# Editing a minibinder against a bacterial BolA-like protein

The binder covers a surface of a bacterial BolA-like protein where the exposed edge of a β-strand runs beside a helix. The 93-residue minibinder pairs its second strand with that edge and rests its first helix against the target's helix.

Target sequence: MEFQPLVELIQSNIEDAKVQITDLTGTQNHLGLLVVSDVFSGKMLIAQHQIIMDILKEKLKEEIHAVQIKTLTHEQAKSQGINI

Starting binder: DENVLEVHIKIEKEVIDIRWPKVFSSEKVKKVIYKIMESALELIELGELSQEEIDKLERRAKRLLKELLGDGYIIRIEALPGKVIRIVIRKLN

Folding the sequences together gives this model.
């Protein structure tokens, strides 16, 4: 499975997004999504994850069976040493 | 298991990990599941994670599943070590 279409989907919906997708199990059916954007600033975790889930809901049907989502602002990513 | 939806809300890691089988793919089912997840996250944000509040959440989720989807589903909600909330929904045959 190619992950670049998912990266592009998220970035097309969130202007400043930096996105990293990881195959957590090596089987391509359990993906980790790291999304960095200031759109998350000032929002509770539920609102941040809802933004991502709304973008992905049409793609989360038959091709992706499990997803782990982590959301960060650019400041949070920097403070955690994440450079994507 | 293809009949089990499982969500782990990992509060300290700020991660939601979801296993979403195809059997839970109808729009009606998705909306109910999202509503249950939203309720769980609201309790987390309010800091109301006692066993009593988890049990209340589970009872509410059971009522919501029955009212909107009927008797074909069961749900368990539990707190796990490491500040993790686990939601398990099983579709019955």
């Amino acid at each position: 499975m190619e992950f670049q279409p998912l990266v592009e989907l998220i970035q097309s919906n969130i202007e400043d997004a930096k996105v990293q997708i990881t195959d957590l199990t090596g089987t391509q059916n359990h993906l980790g999504l790291l999304v960095v954007s200031d759109v998350f600033s000032g929002k509770m975790l539920i609102a941040q994850h809802q933004i991502i889930m709304d973008i992905l809901k049409e793609k989360l049907k038959e091709e992706i069976h499990a997803v782990q989502i982590k959301t960060l602002t650019h400041e949070q990513a920097k403070s955690q040493g994440i450079n994507i | 298991d293809e009949n089990v939806l499982e969500v782990h809300i990992k509060i300290e890691k700020e991660v939601i990990d979801i296993r979403w089988p195809k059997v839970f793919s109808s729009e009606k089912v998705k909306k109910v599941i999202y509503k249950i997840m939203e309720s769980a996250l609201e309790l987390i944000e309010l800091g109301e994670l006692s066993q009593e509040e988890i049990d209340k959440l589970e009872r509410r989720a059971k009522r919501l599943l029955k009212e909107l989807l009927g008797d074909g589903y069961i749900i368990r909600i539990e707190a796990l070590p490491g500040k993790v909330i686990r939601i398990v929904i099983r579709k019955l045959n």

All structures here are computed, and so are the binding outcomes judged from them; nothing is measured. Each design makes one edit to the running best, which is initially the starting binder.

## 1. D17N

Imagine a binder that differs from the running best only by D17N. How does its affinity compare?

Predicted affinity is lower, so the edit is dropped. On the binder's second strand, D17 hydrogen-bonds to target H30 and lies against target Q68. With asparagine, the binder cannot be placed reliably. The two side chains are similar in size, which suggests that the negative charge matters.

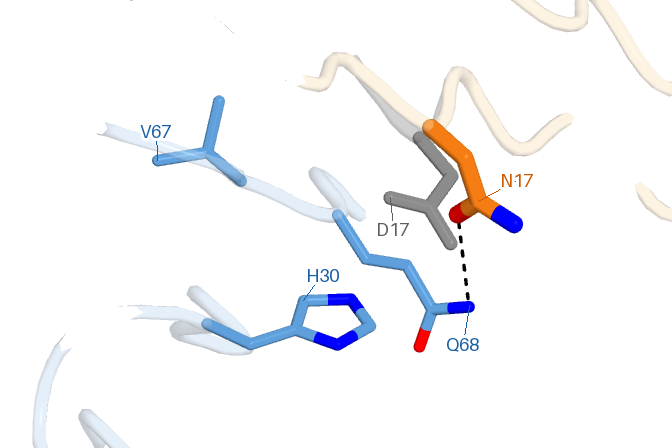
D17N beside target H30, V67 and Q68, with the old side chain gray, the new one orange and target residues blue. Each close-up shows one of several predicted models, with close polar atoms joined by dashes; the description keeps to bonds found in a majority of the models.

## 2. E45K

Would E45K disrupt binding?

No, predicted binding looks undisturbed, and the running best stays. In the binder's first helix, lysine leans on target M44 as glutamate does, while binder W20 gains contact with target M53. Charge seems to count for little beside this uncharged methionine.

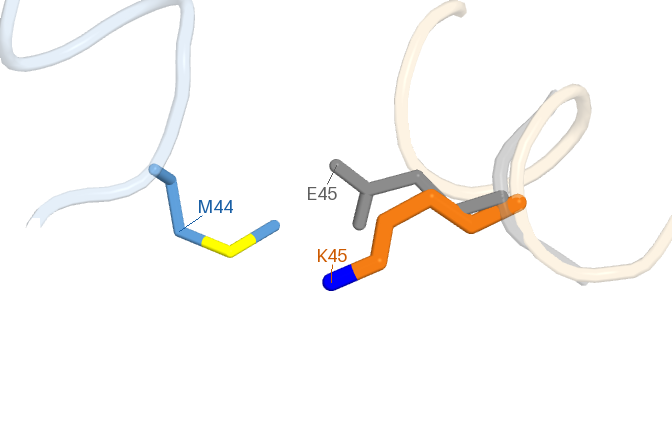
E45K near target M44, with the old binder laid onto the new pose.

## 3. K13R

What happens to affinity when K13R is introduced?

Predicted affinity holds steady, so K13 remains. This binder loop residue hydrogen-bonds to target K70 through the backbone, and arginine preserves both that bond and the positive charge.

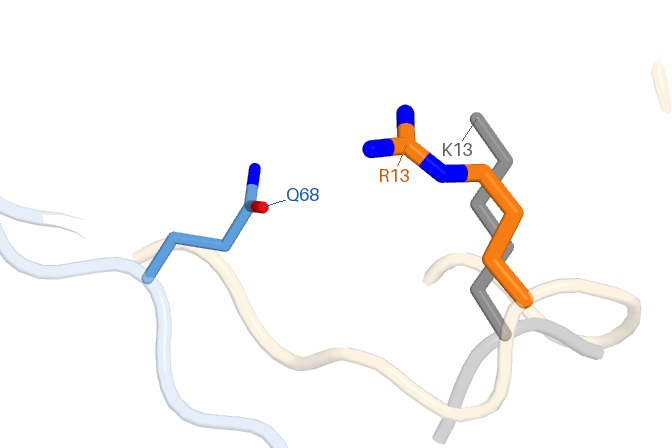
K13R with target Q68.

## 4. I18Y

In the model, does I18Y tighten or loosen the complex?

It loosens the modelled complex and is set aside. On the second strand, binder I18 shares a backbone hydrogen bond with target V67. Tyrosine leaves the docking uncertain, perhaps because its ring is too large for the paired strands.

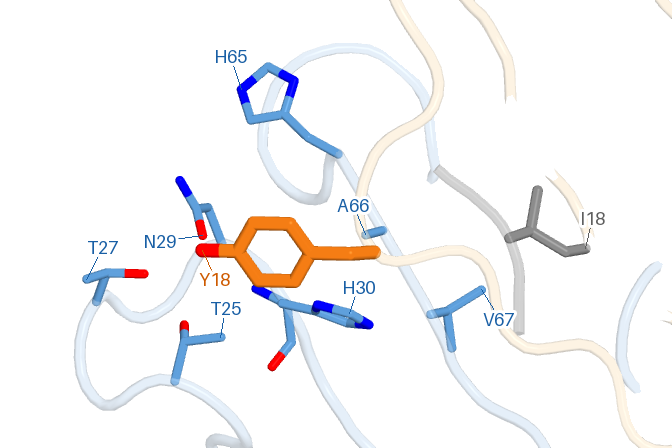
I18Y laid onto the earlier pose, near target H30, H65, A66 and V67.

## 5. I18F

Is I18F neutral as far as binding goes?

No, it is predicted to be detrimental, and I18 stays. Again no dependable arrangement replaces the pairing with target V67. Phenylalanine lacks tyrosine's hydroxyl, so their shared bulk is the likelier problem.

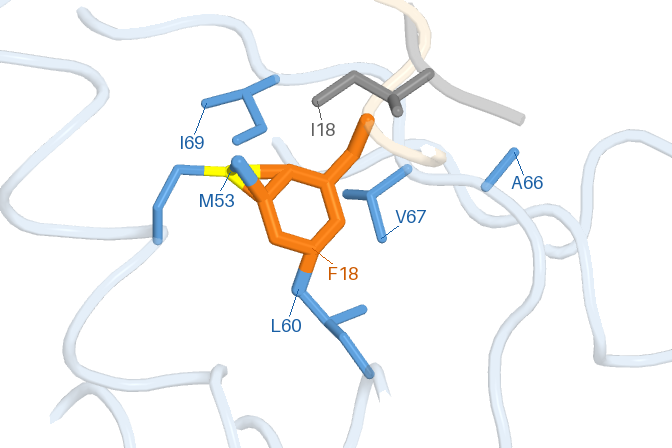
I18F among target M53, L60, A66, V67 and I69.

## 6. E14L

Is the effect of E14L on affinity enhancing, neutral or detrimental?

It is strongly detrimental in the prediction and is discarded. Binder E14, on the second strand, only grazes target L45, H49, I69 and K70, yet leucine leaves the complex unresolved. Such light contacts do not explain so large a loss.

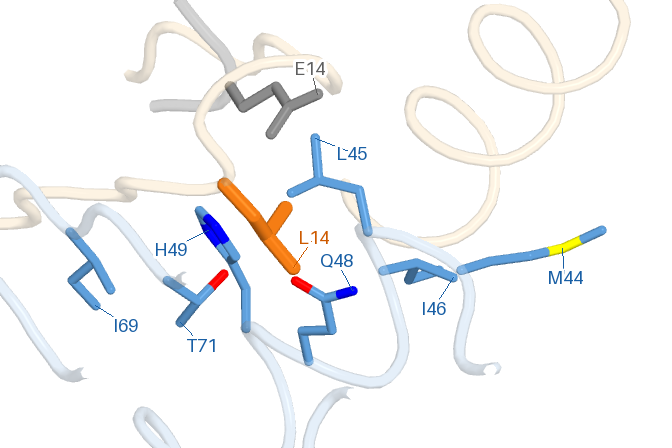
E14L laid onto the earlier pose, near target L45, H49, I69 and T71.

## 7. E45R

Suppose the only difference from the running best is E45R. How does affinity compare?

Computed affinity is comparable, and the edit is not kept. Arginine merely brushes target M44, where glutamate rests against it, and binder W20 picks up target M53. Close contact at this helix position appears dispensable.

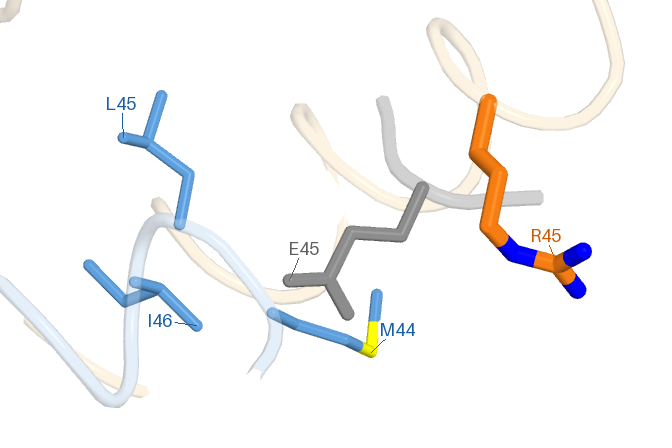
E45R beside target M44, L45 and I46.

## 8. I16F

Would I16F disrupt binding?

Yes, predicted binding is severely disrupted, so the running best stands. Binder I16, on the second strand, presses against target H49 and pairs its backbone with target I69. Phenylalanine yields no trustworthy placement, plausibly because a ring cannot fit between the target's helix and strand.

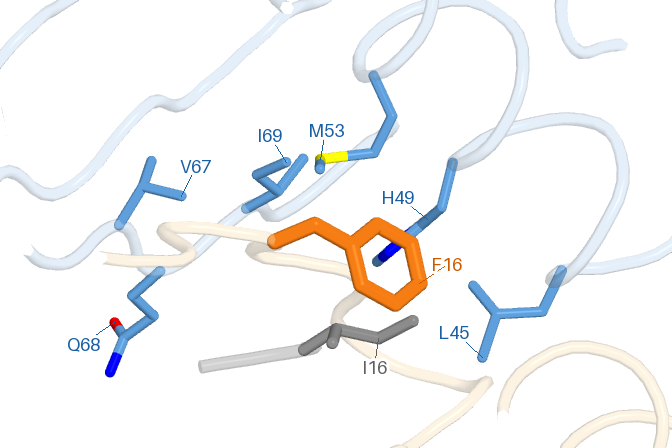
I16F laid onto the earlier pose, near target L45, H49, M53 and I69.

## 9. E45F

What does introducing E45F do to affinity?

Expected affinity stays level, and E45 remains. Glutamate's contact with target M44 goes, and phenylalanine finds no lasting partner. The ring offers more hydrophobic surface, but apparently cannot bury it from this helix position.

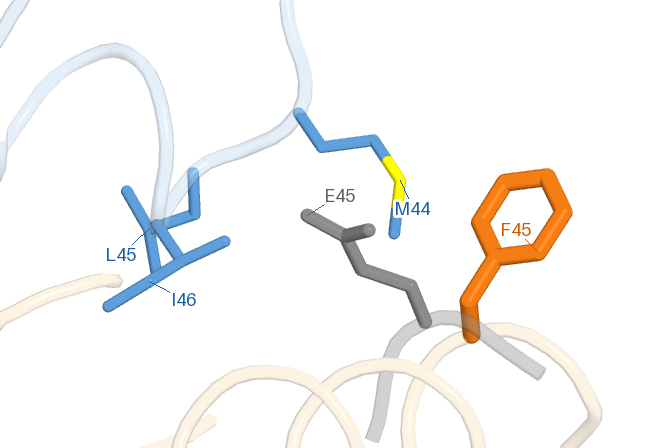
E45F near target M44, L45 and I46.

## 10. V15F

Does V15F tighten or loosen the modelled complex?

Neither: predicted strength is about the same, and V15 stays. This second-strand valine touches target Q68 and K70, whereas phenylalanine keeps only K70 and the binder shifts.

Hydrogen bonds from binder K13, I16 and D17 to target K70, I69 and H30, respectively, disappear. In exchange, binder E2 hydrogen-bonds to target H65, binder I16 forms a backbone hydrogen bond to target H49, and binder W20 meets target M53. Gains and losses seem to cancel.

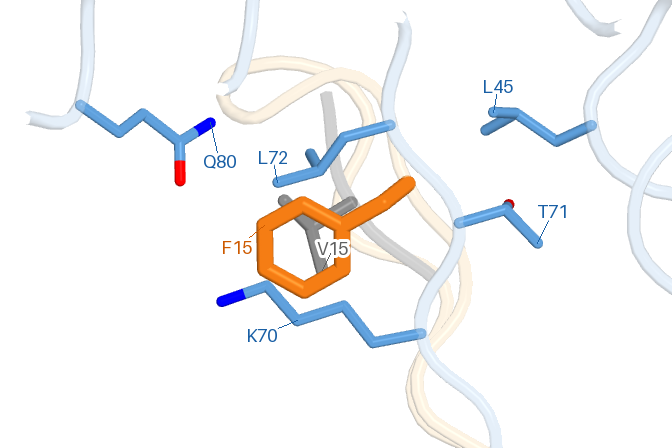
V15F near target L45, K70, T71, L72 and Q80, with the old binder laid onto the new pose.

## 11. E45Y

Is E45Y a neutral edit for binding?

Yes, it is predicted to be neutral, and it is not carried forward. Tyrosine gives up target M44 without settling elsewhere, while binder W20 reaches target M53. Acidic, basic and aromatic residues fare alike at this helix position, suggesting that it contributes little.

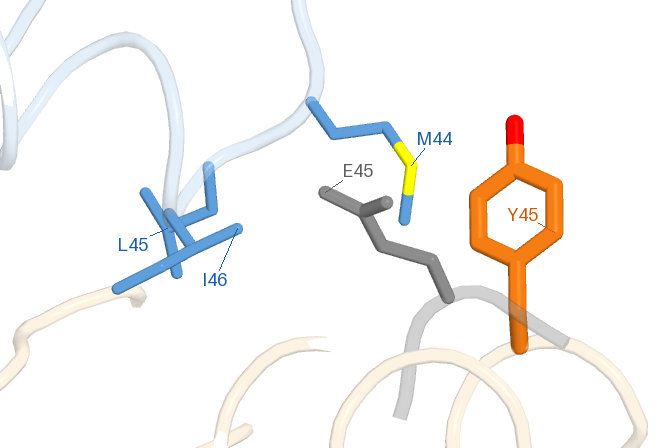
E45Y alongside target M44, L45 and I46.

## 12. I16Y

How would you classify I16Y: enhancing, neutral or detrimental?

The computed effect is strongly detrimental, and the edit is dropped. Isoleucine's contacts with target H49 and I69 give way to an ill-defined complex. As with phenylalanine, crowding beside the binder's second strand is a reasonable inference.

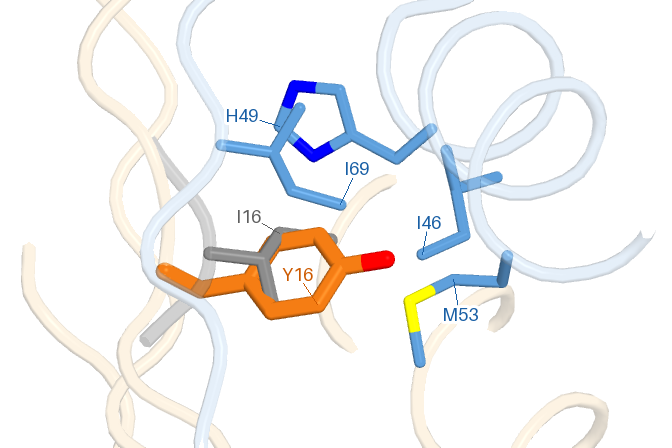
I16Y among target I46, H49, M53 and I69.

## 13. I16V

Picture the running best with I16V alone. How does its affinity compare?

Predicted affinity is much higher, and this design becomes the running best. Valine retains target H49 and the backbone bond to target I69, and adds contact with target L45. Elsewhere, binder I9 meets target I46, binder E14 and Y34 hydrogen-bond to target Q80 and H49 respectively, and binder E45 leaves target M44.

Valine is one carbon smaller than isoleucine, but still hydrophobic and well suited to a strand. The trim may let the surfaces settle closer.

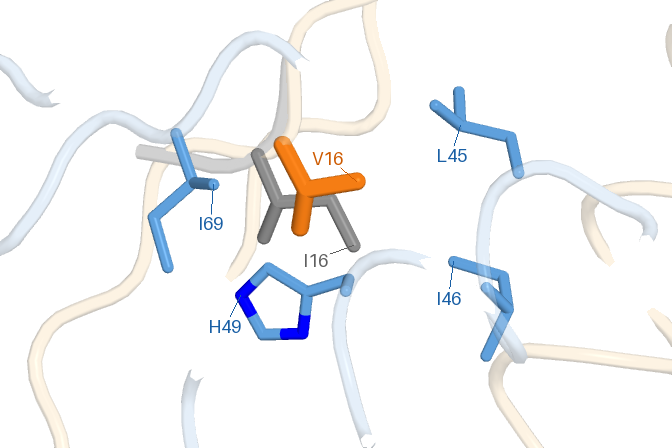
I16V with target L45, I46, H49 and I69.

## 14. E27R

Would E27R disrupt binding?

Yes, modelled binding suffers badly, so E27 stays. This residue in the binder's first helix has only a glancing contact with target K57, yet arginine leaves the binder's position in doubt. Reversing the charge may turn attraction to that lysine into repulsion.

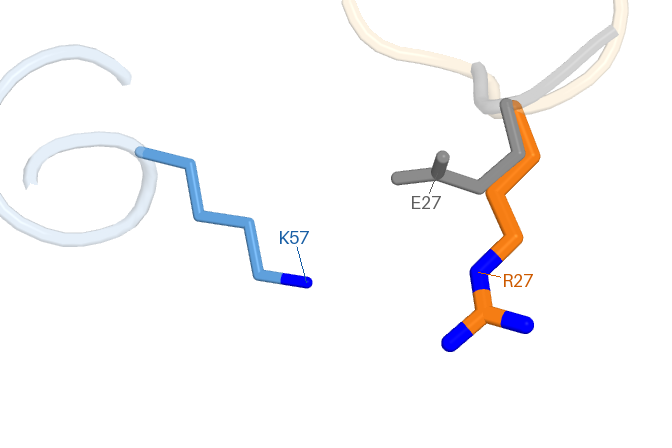
E27R laid onto the earlier pose, near target K57.

## 15. I11P

What happens to affinity when the binder receives I11P?

Predicted affinity rises sharply, and I11P joins I16V in the running best. Both side chains just skim target L45 from a binder loop, so direct contact does not explain the gain. Nearby, binder E14 gains a backbone hydrogen bond with target T71 and contact with target L72, while binder I18 reaches target H49. Proline restricts the backbone and may shape the loop so that strand pairing extends.

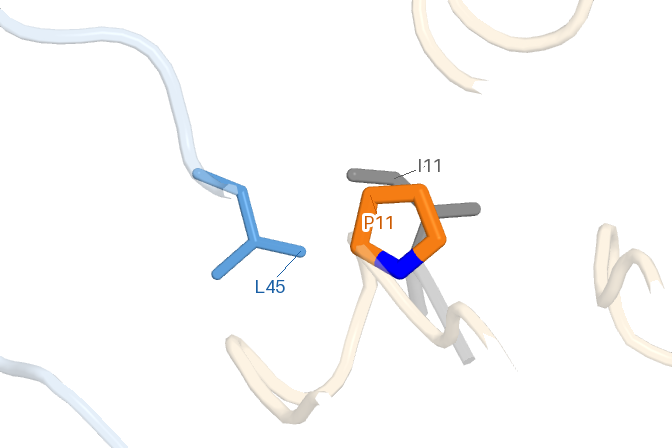
I11P beside target L45.

## 16. E14Y

In the model, does E14Y tighten or loosen the complex?

It greatly loosens the modelled complex and is discarded. Binder E14 now pairs with target T71 and lies against target L72, but tyrosine produces no convincing docking. Since leucine also fares badly at this strand position, glutamate's charge or flexibility may matter.

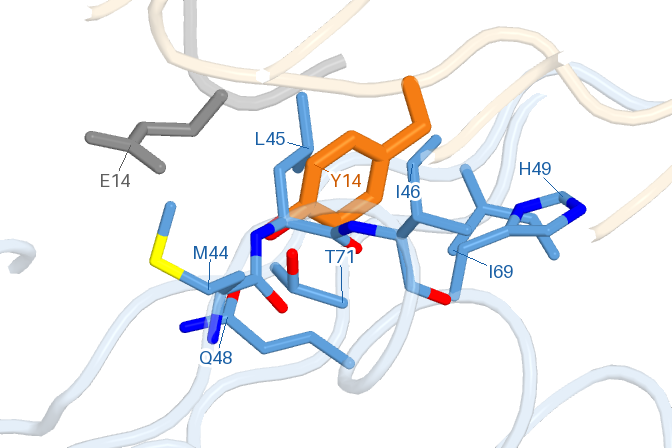
E14Y laid onto the earlier pose, near target L45, H49, I69 and T71.

## 17. V16T

Is V16T neutral for binding?

No, it is predicted to be highly detrimental, and V16 stays. Valine sits against target L45 and H49 while pairing with target I69; with threonine, no clear binding mode emerges. Threonine has nearly the same shape but swaps a methyl for a hydroxyl, so this strand position probably needs to be nonpolar as well as small.

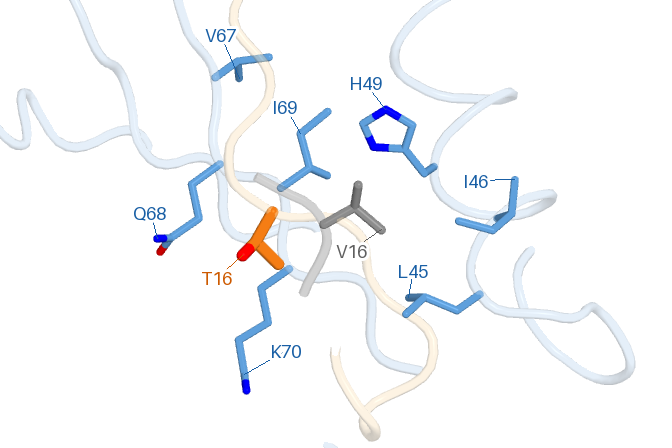
V16T laid onto the earlier pose, near target L45, I46, H49 and I69.

## 18. I18V

Does I18V count as enhancing, neutral or detrimental?

It is enhancing in the prediction and enters the running best. Valine keeps the second strand's backbone bond with target V67 and the contact with target H49. Both it and binder W20 now touch target M53. Given the losses with aromatic rings here, a compact side chain seems to seat the strand better.

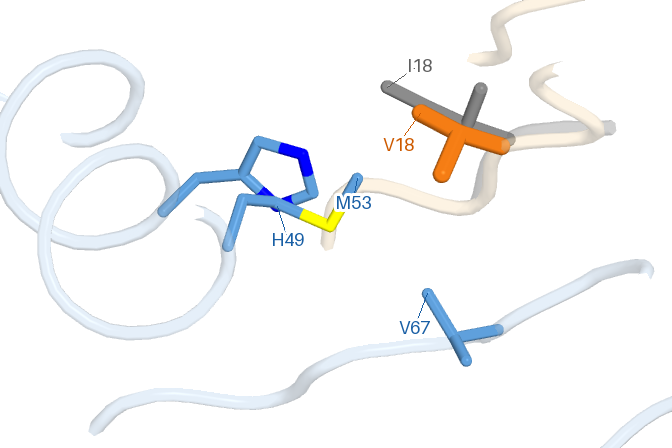
I18V with target H49, M53 and V67.

## 19. E38I

Imagine changing the running best only by E38I. How does affinity compare?

Predicted affinity is roughly unchanged, so E38 remains. From the binder's first helix, either side chain rests on target I46. Glutamate's carbon atoms may already supply the useful nonpolar contact.

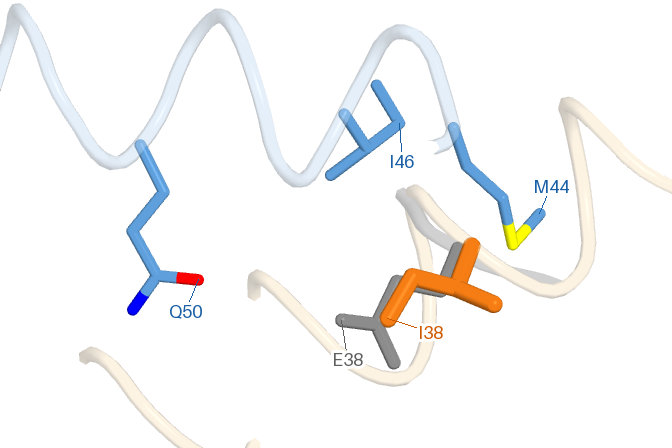
E38I near target M44, I46 and Q50.

## What the predictions favor

The best design overall carries I11P, I16V and I18V, and is predicted to bind far better than the starting binder.

Its sequence: DENVLEVHIKPEKEVVDVRWPKVFSSEKVKKVIYKIMESALELIELGELSQEEIDKLERRAKRLLKELLGDGYIIRIEALPGKVIRIVIRKLN

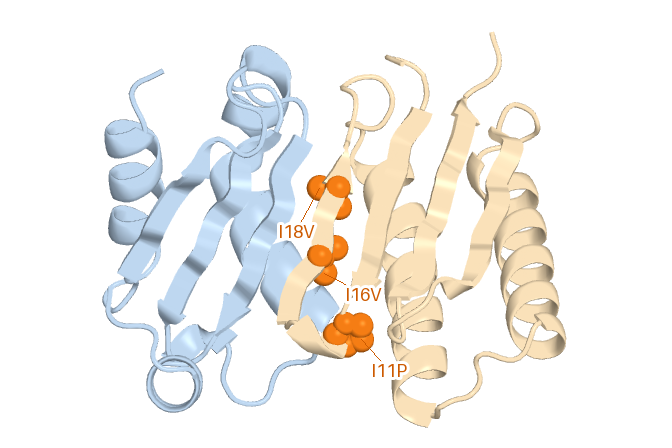
The whole final complex, with the target pale blue, the binder pale orange and the side chains that differ from the start as orange spheres.

The predictions favor a binder strand paired along the target's edge, with binder E14, V16 and V18 making backbone hydrogen bonds to target T71, I69 and V67. Beside it, binder I9, Y34, M37, E38 and L41 gather around target I46, and binder W20 covers target M53. Proline is preferred to isoleucine at binder position 11, possibly because it supports the pairing.

Binder positions 16 and 18 do best with small, branched, nonpolar side chains facing the target's helix at L45, H49 and M53. The edits tried at binder positions 13, 15, 38 and 45 make little predicted difference.

The models favor keeping the binder's acidic E14, D17 and E27, even where their contacts look slight. They argue against aromatic rings at 16 or 18, threonine at 16, leucine or tyrosine at 14, asparagine at 17, and arginine at 27 opposite target K57.